The binder covered a loop-rich patch near the N-terminus of thiamine diphosphokinase, together with the start of an adjoining strand and parts of several neighbouring loops. This surface mixed exposed hydrophobic side chains with backbone polar groups and charged residues.

Target sequence: MKIIIVANSPKKSFKEMYHLNPSDYFIGLDGGAMELLERRIKPDIAIGDFDSTNFLQEIEKNAIETKIFPAKKNETDLELAFMYLKNIQGATNLNIEVYDALSGRLDHELVAIRLLAKYNEYKVKLIDKENTIELLKEKKVGVVNKNAKYFSIFPIGEATISIRNAAYELNNVTINENDTYTVSNAPLKNDIEPTIYVHSGMVYLFTIK

Starting sequence of the 78-residue minibinder: SLFLNPKGLSGVTAKQLILLMQALKNLGFDISPDITIEEAVAILETKEGLERWADFMGLDPDDEAAAISLGNFIDEIV

Structure prediction before any mutation:
């Protein structure tokens, strides 16, 4: 079962990109709950302040649960969703896809990316038409889709990685946040998917379609 | 709750049942928390189950493709 989170950033891609699966669990963030309802999906939970949403009454009627928070708070709606998921019985190794979090305010996009590290017990992908962003943890292998246009690696602090089956290979190389050369790598067009092994630390993997 | 965890089931069987129960809920069925895998599949395989599946997936319920896709969905879980 995947957890599908639809956020409220201005560039909407959820309705076009999401492949319908009734076994998935659905979370709507603020106006993102309306994106779910427009595809005839009742959110399992809707989370937000709903101050900018004219459809709160419709959301409350059609979502299974609605949690309303003050607009003046420390957490983004996405972080509130991750906090909610921690309280669910059996909520280990959650597979989470987040749509509509990668546009508008760059500061909110940066927070969304940083939440992948803060909640690294989850397997989170931030997804839009051009991008997939995920975290690779120590002693884990990342796999890049062979049809990707580019992929880029950004360490959290310091990380040691190996990259195979790619235009630019690395063997047990340590990188830090001042290194900028691990961007715009690519598959070799030989039907072999690139792999990234994290020997130590953590990295963000950006995959460009 | 978000994840219904049926009492006394193995890890694999519990995961299968959770997926079927979530699907039935998203298709608008009222289901018992004590439902079995066999009962959940039986509901999906009814005429109403196929019609709600087709409606959710944007398919024509009278087209064989709707019944085939529902069968594939069940087979992937079970």

Binder helices 1, 3 and 4 converged around target L20–D24, while the binder's N-terminal loop reached target Y25 and I88. All structures and effects described here were computed by a prediction model, and real binding may differ. Each variant carried two replacements in the binder and was compared with the reference, the best design up to that point.

## Variant 1: L19Y, F73G

L19Y with F73G was predicted to weaken binding. In helix 1, L19 had touched target M1 and S23, whereas tyrosine reached only M1. Glycine in helix 4 removed the ring that had rested on target P22 and S23. Poorer coverage of this loop was a plausible cause, and the starting design remained the reference.

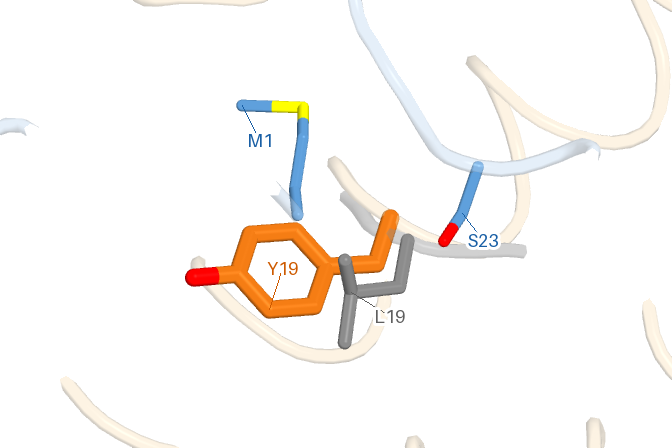
Binder L19Y beside target M1 and S23, with the old side chain gray, the new one orange and target residues blue. Throughout, dashed lines are the polar contacts of just the one model drawn; the text counts only contacts that most of the models share.

## Variant 2: L2I, L19W

Predicted affinity fell with L2I and L19W. Isoleucine in the N-terminal loop kept target Y25 but lost I88. Tryptophan, like tyrosine, retained only target M1, and binder F73 slipped off target P22, suggesting that a large ring at position 19 disturbed the fit.

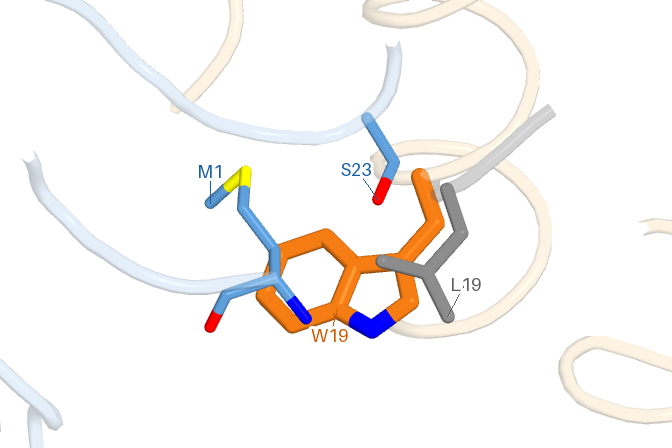
Binder L19W with target M1 and S23.

## Variant 3: L19K, K25D

The combination of L19K and K25D was predicted to diminish binding sharply, and no reliable complex was modelled. K25 in helix 1 had formed a salt bridge with target D44 and touched target I64. Aspartate would face a like charge there, although repulsion could not be separated from the effect of L19K.

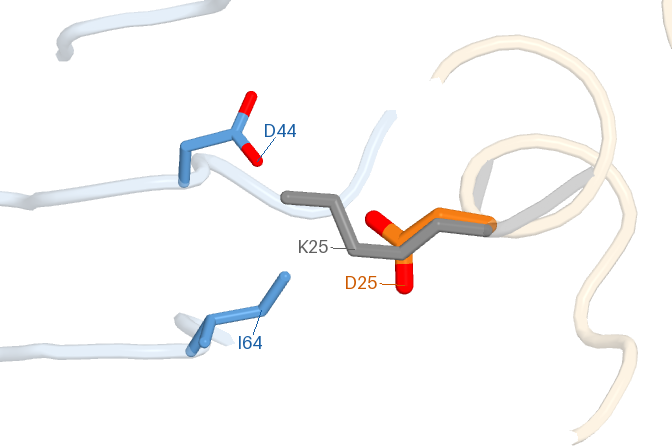
Binder K25D, overlaid on the reference pose, with target D44 and I64.

## Variant 4: A23H, F56M

A23H with F56M was far inferior by the score, leaving the binder's placement uncertain. A23 in helix 1 had sat against target P22, where histidine may have been too large. Methionine in helix 3 also removed a flat ring that had spanned target L20, N21, P22 and I41.

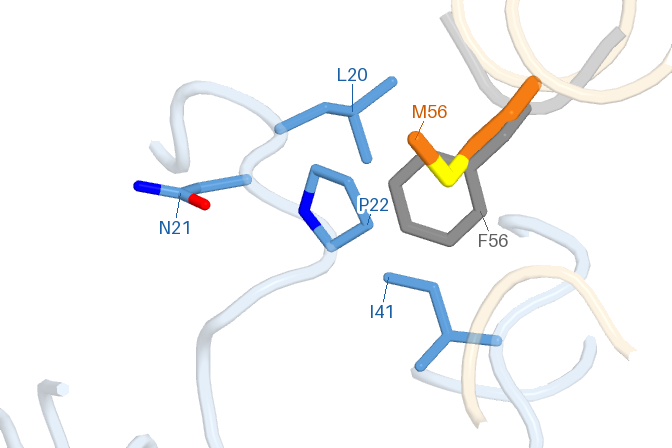
Binder F56M, overlaid on the reference pose, with target L20, N21, P22 and I41.

## Variant 5: Q22Y, I77Y

With Q22Y and I77Y, predicted affinity fell steeply and docking became unreliable. Q22 in helix 1 had hydrogen-bonded to target D44 and the backbone of target D24, an arrangement that a rigid ring was unlikely to reproduce. I77 in helix 4 had only grazed target S23.

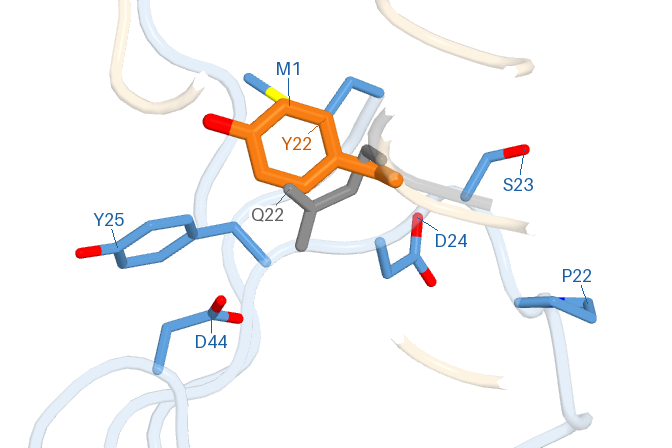
Binder Q22Y with target M1, P22–Y25 and D44.

## Variant 6: F3Y, S10D

F3Y and S10D left predicted affinity essentially unchanged. Neither loop position made lasting contact with the target before or after replacement. Binder L2 gained a contact with target M1, but the reference was retained.

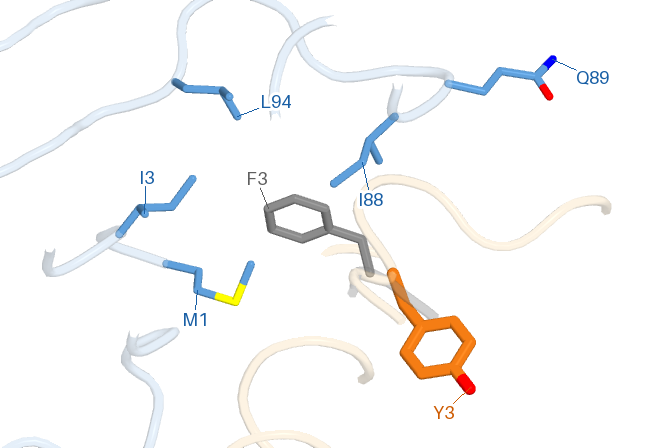
Binder F3Y with target M1, I3, I88, Q89 and L94.

## Variant 7: Q22F, N26L

Together, Q22F and N26L were predicted to weaken binding greatly, and no dependable binding mode emerged. Like Q22, N26 in helix 1 had used an amide side chain, in its case to hydrogen-bond with the backbone of target P22 and D24. Two hydrophobic substitutes probably left these polar groups without partners.

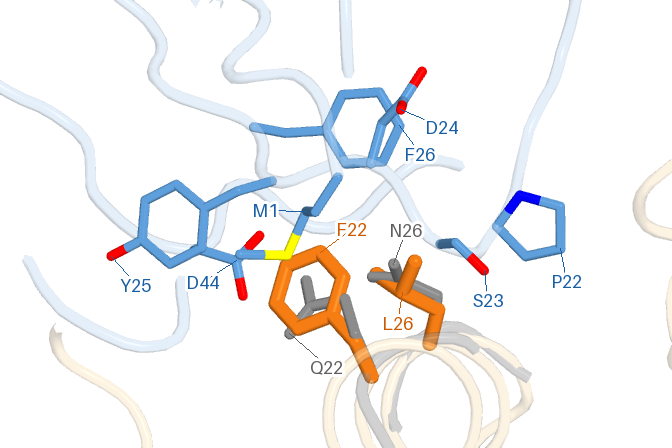
Binder Q22F and N26L, overlaid on the reference pose, with target M1, P22–F26 and D44.

## Variant 8: A23P, M57Q

The variant carrying A23P and M57Q was much inferior by the score and lacked a well-defined pose. Proline has no backbone NH and may have distorted helix 1 beside target P22. In helix 3, glutamine put a polar group where M57 had made hydrophobic contact with target L20.

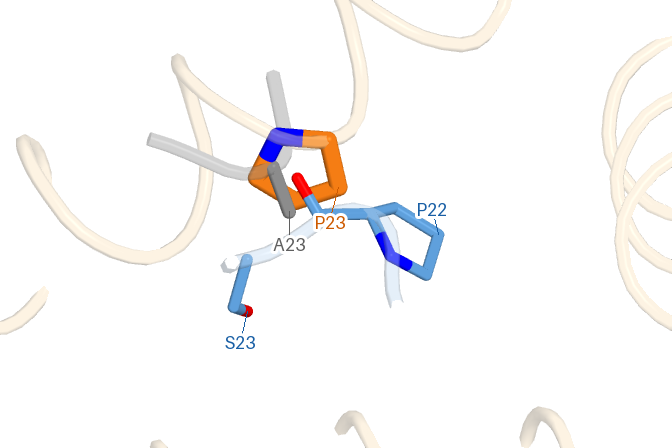
Binder A23P with target P22 and S23.

## Variant 9: A23W, N26W

A large fall in predicted affinity followed A23W and N26W. The model could not place the binder with confidence. Two bulky indoles probably crowded target P22, and the amide that had bonded to the target backbone was gone.

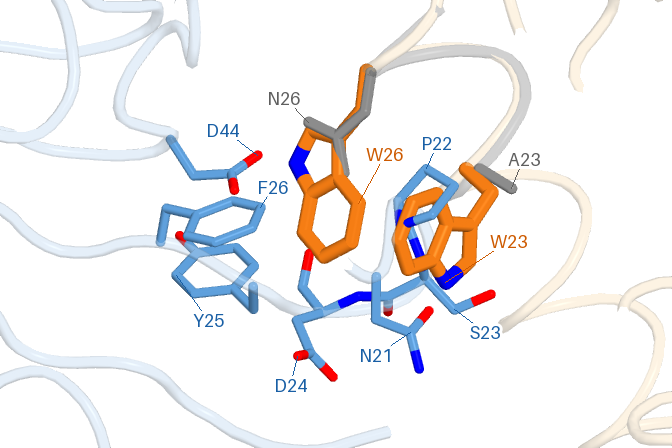
Binder A23W and N26W, overlaid on the reference pose, with target N21–F26 and D44.

## Variant 10: L2W, L19H

L2W with L19H was predicted to diminish binding. Tryptophan lost the contacts of L2 with target Y25 and I88, although binder L4 picked up I88. Histidine hydrogen-bonded to the backbone of target M1 but, like the earlier rings at position 19, lost target S23. Binder F73 again left target P22.

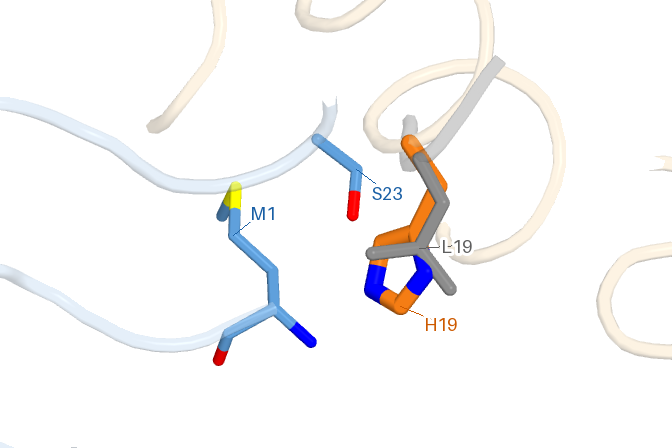
Binder L19H with target M1 and S23.

## Variant 11: D55E, M57R

Replacements D55E and M57R were predicted to weaken binding severely, with no trustworthy docking. D55 in helix 3 had formed a salt bridge with target R40, and glutamate preserved the charge with a longer reach. Arginine brought a charge next to hydrophobic target L20, which seemed the more disruptive change, though neither was tested alone.

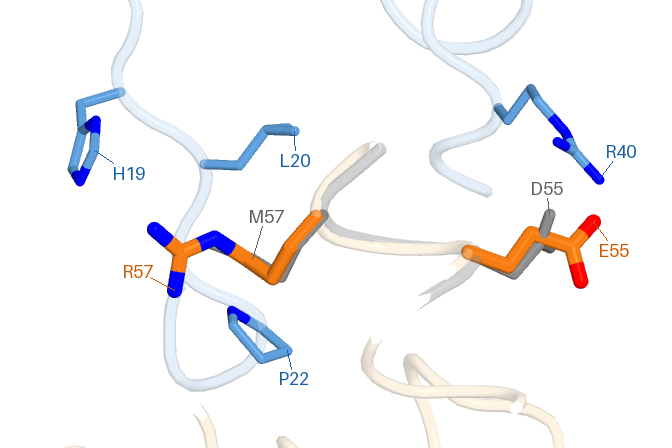
Binder D55E and M57R, overlaid on the reference pose, with target H19, L20, P22 and R40.

## Variant 12: L19F, A23R

Predicted affinity dropped markedly with L19F and A23R, and the pose was unresolved. Phenylalanine placed another ring by target M1 and S23. Arginine probably needed more room than alanine had occupied against target P22.

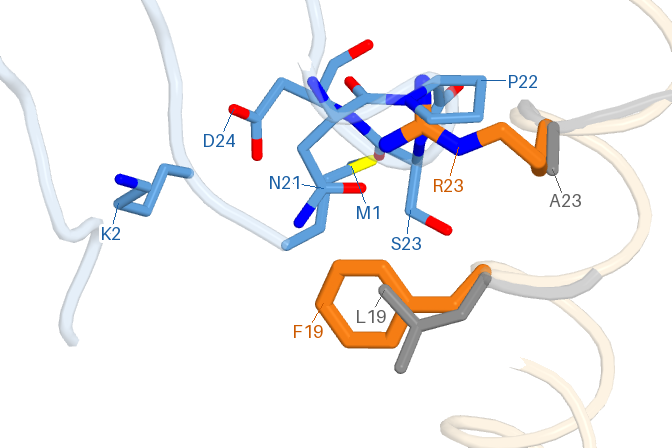
Binder L19F and A23R, overlaid on the reference pose, with target M1, K2 and N21–D24.

## Variant 13: K15E, L19K

K15E with L19K was predicted to strengthen binding, and this variant became the reference. In helix 1, K15 had made no lasting target contact, whereas glutamate brushed target M1. Lysine at position 19 lost the backbone hydrogen bond to target S23 but lay against both M1 and S23, perhaps because of its flexibility. Binder A23 also gained contact with target S23.

These small shifts did not clearly explain the gain. The tolerance of L19K here did, however, point to K25D as the likelier liability in variant 3.

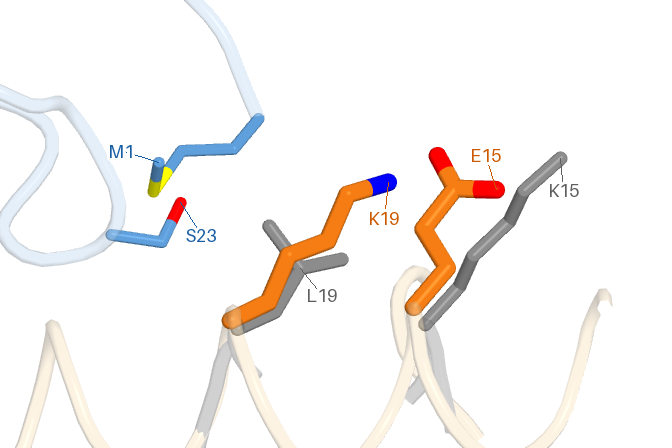
Binder K15E and L19K with target M1 and S23.

## Variant 14: L2Y, F73L

Against the new reference, L2Y with F73L was far inferior by the score and gave no credible complex. Leucine may have covered target P22 and S23 less fully than the F73 ring, while tyrosine added bulk where L2 had met target Y25.

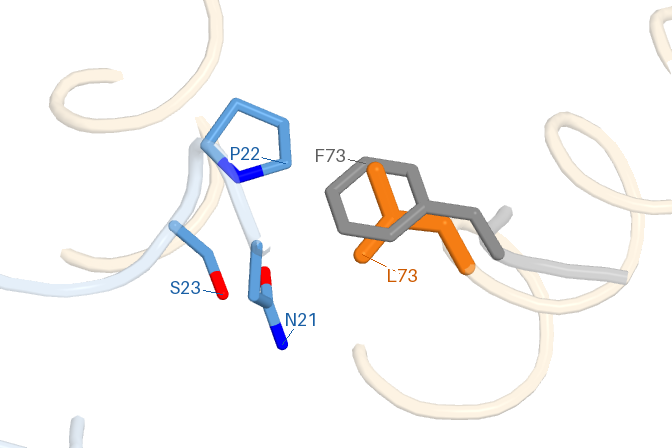
Binder F73L with target N21, P22 and S23.

## Variant 15: F56T, F73Q

F56T and F73Q were predicted to diminish binding greatly, leaving the binder's position in doubt. Both rings had rested on target P22, and proline packs favorably against aromatic faces. Smaller, polar side chains probably could not supply that surface.

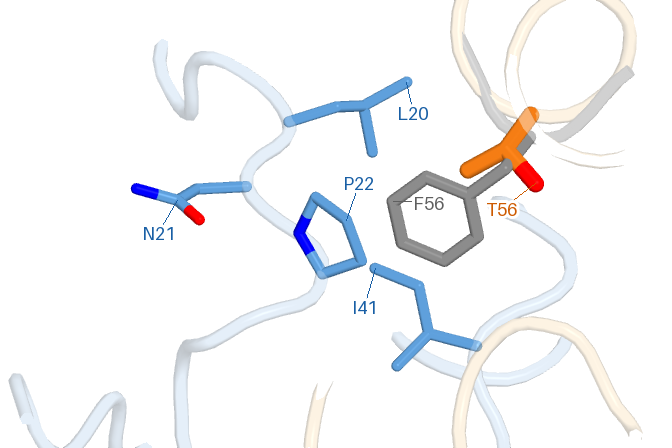
Binder F56T, overlaid on the reference pose, with target L20, N21, P22 and I41.

## Variant 16: W53Y, F56W

The helix 3 replacements W53Y and F56W were predicted to boost binding substantially, and both were carried into the reference. Tyrosine kept the contact with target P22. Tryptophan retained target L20, N21 and P22 and exchanged I41 for F26, while binder M57 gained target P22.

Binder N26 no longer packed against target P22 or F26, and binder A23 lost its backbone hydrogen bond to target P22. The smaller ring at position 53 may have made room for the larger one at 56, but their contributions were not separated.

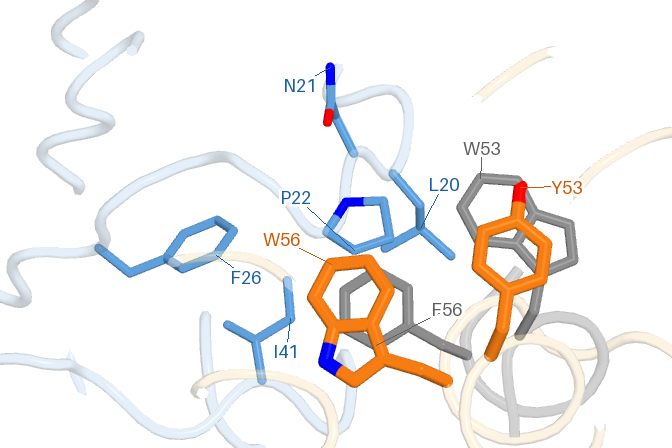
Binder W53Y and F56W with target L20, N21, P22, F26 and I41.

## Variant 17: F3L, K25R

With F3L and K25R, predicted affinity held roughly steady, and neither was adopted. Position 3 still made no lasting target contact. Arginine lost the contacts of K25 with target D44 and I64, while binder E15 gained a hydrogen bond to the backbone of target M1. The salt bridge therefore appeared dispensable in this setting.

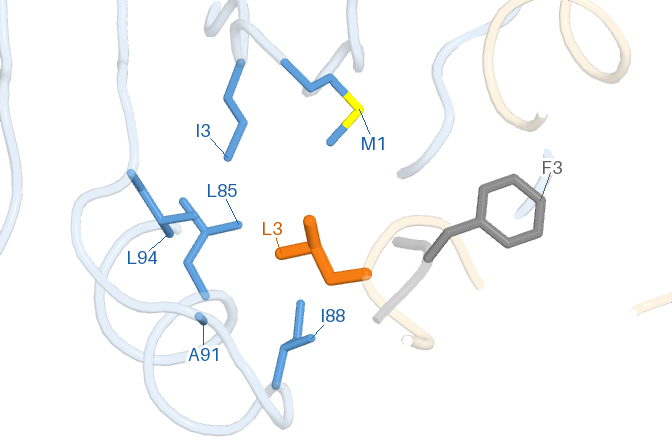
Binder F3L with target M1, I3, L85, I88, A91 and L94.

## Variant 18: M57Y, F73I

Introducing M57Y and F73I lowered predicted affinity sharply, and no convincing pose was found. Rigid tyrosine may not have fitted where flexible M57 had lain across target L20 and P22. Isoleucine also removed the ring facing target P22 and S23.

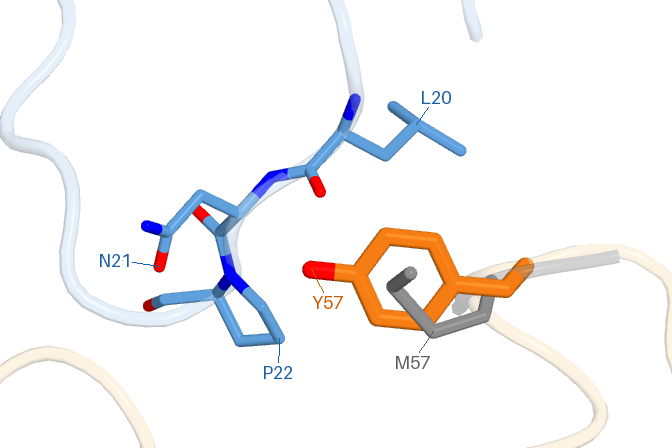
Binder M57Y, overlaid on the reference pose, with target L20, N21 and P22.

## Final design and target preferences

Variant 16 was the best design overall, carrying K15E, L19K, W53Y and F56W. Its interface was modelled with confidence, and its predicted affinity was far above that of the starting design.

Final sequence: SLFLNPKGLSGVTAEQLIKLMQALKNLGFDISPDITIEEAVAILETKEGLERYADWMGLDPDDEAAAISLGNFIDEIV

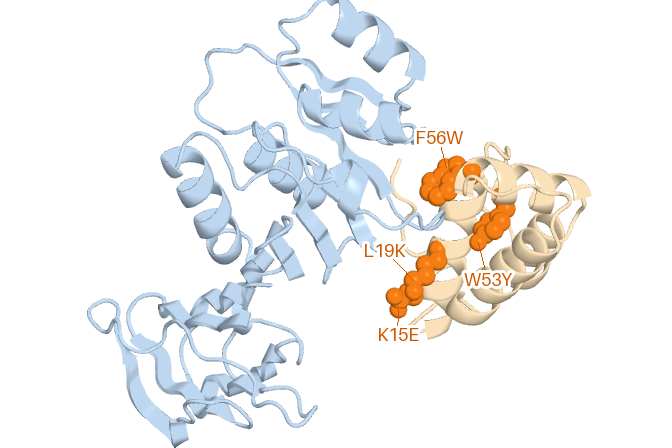
The final complex, with the target pale blue, the binder pale orange and side chains differing from the start shown as orange spheres.

Because replacements came in pairs, preferences at single positions were inferred. The predictions favored enclosing target P22 with aromatic binder residues Y53, W56 and F73, a flexible hydrophobic M57 and a small A23. They also favored amides at binder positions 22 and 26 for the target backbone and D44. At the edges, the best design used K19 alongside E15 near target M1, L2 against target Y25, and D55 opposite target R40.

The predictions argued against rings at binder positions 19 and 22, bulk or proline at 23, hydrophobic residues at 26, polar residues at 57, and loss of aromaticity at 56 or 73. They also disfavored an acidic residue at binder position 25, facing target D44.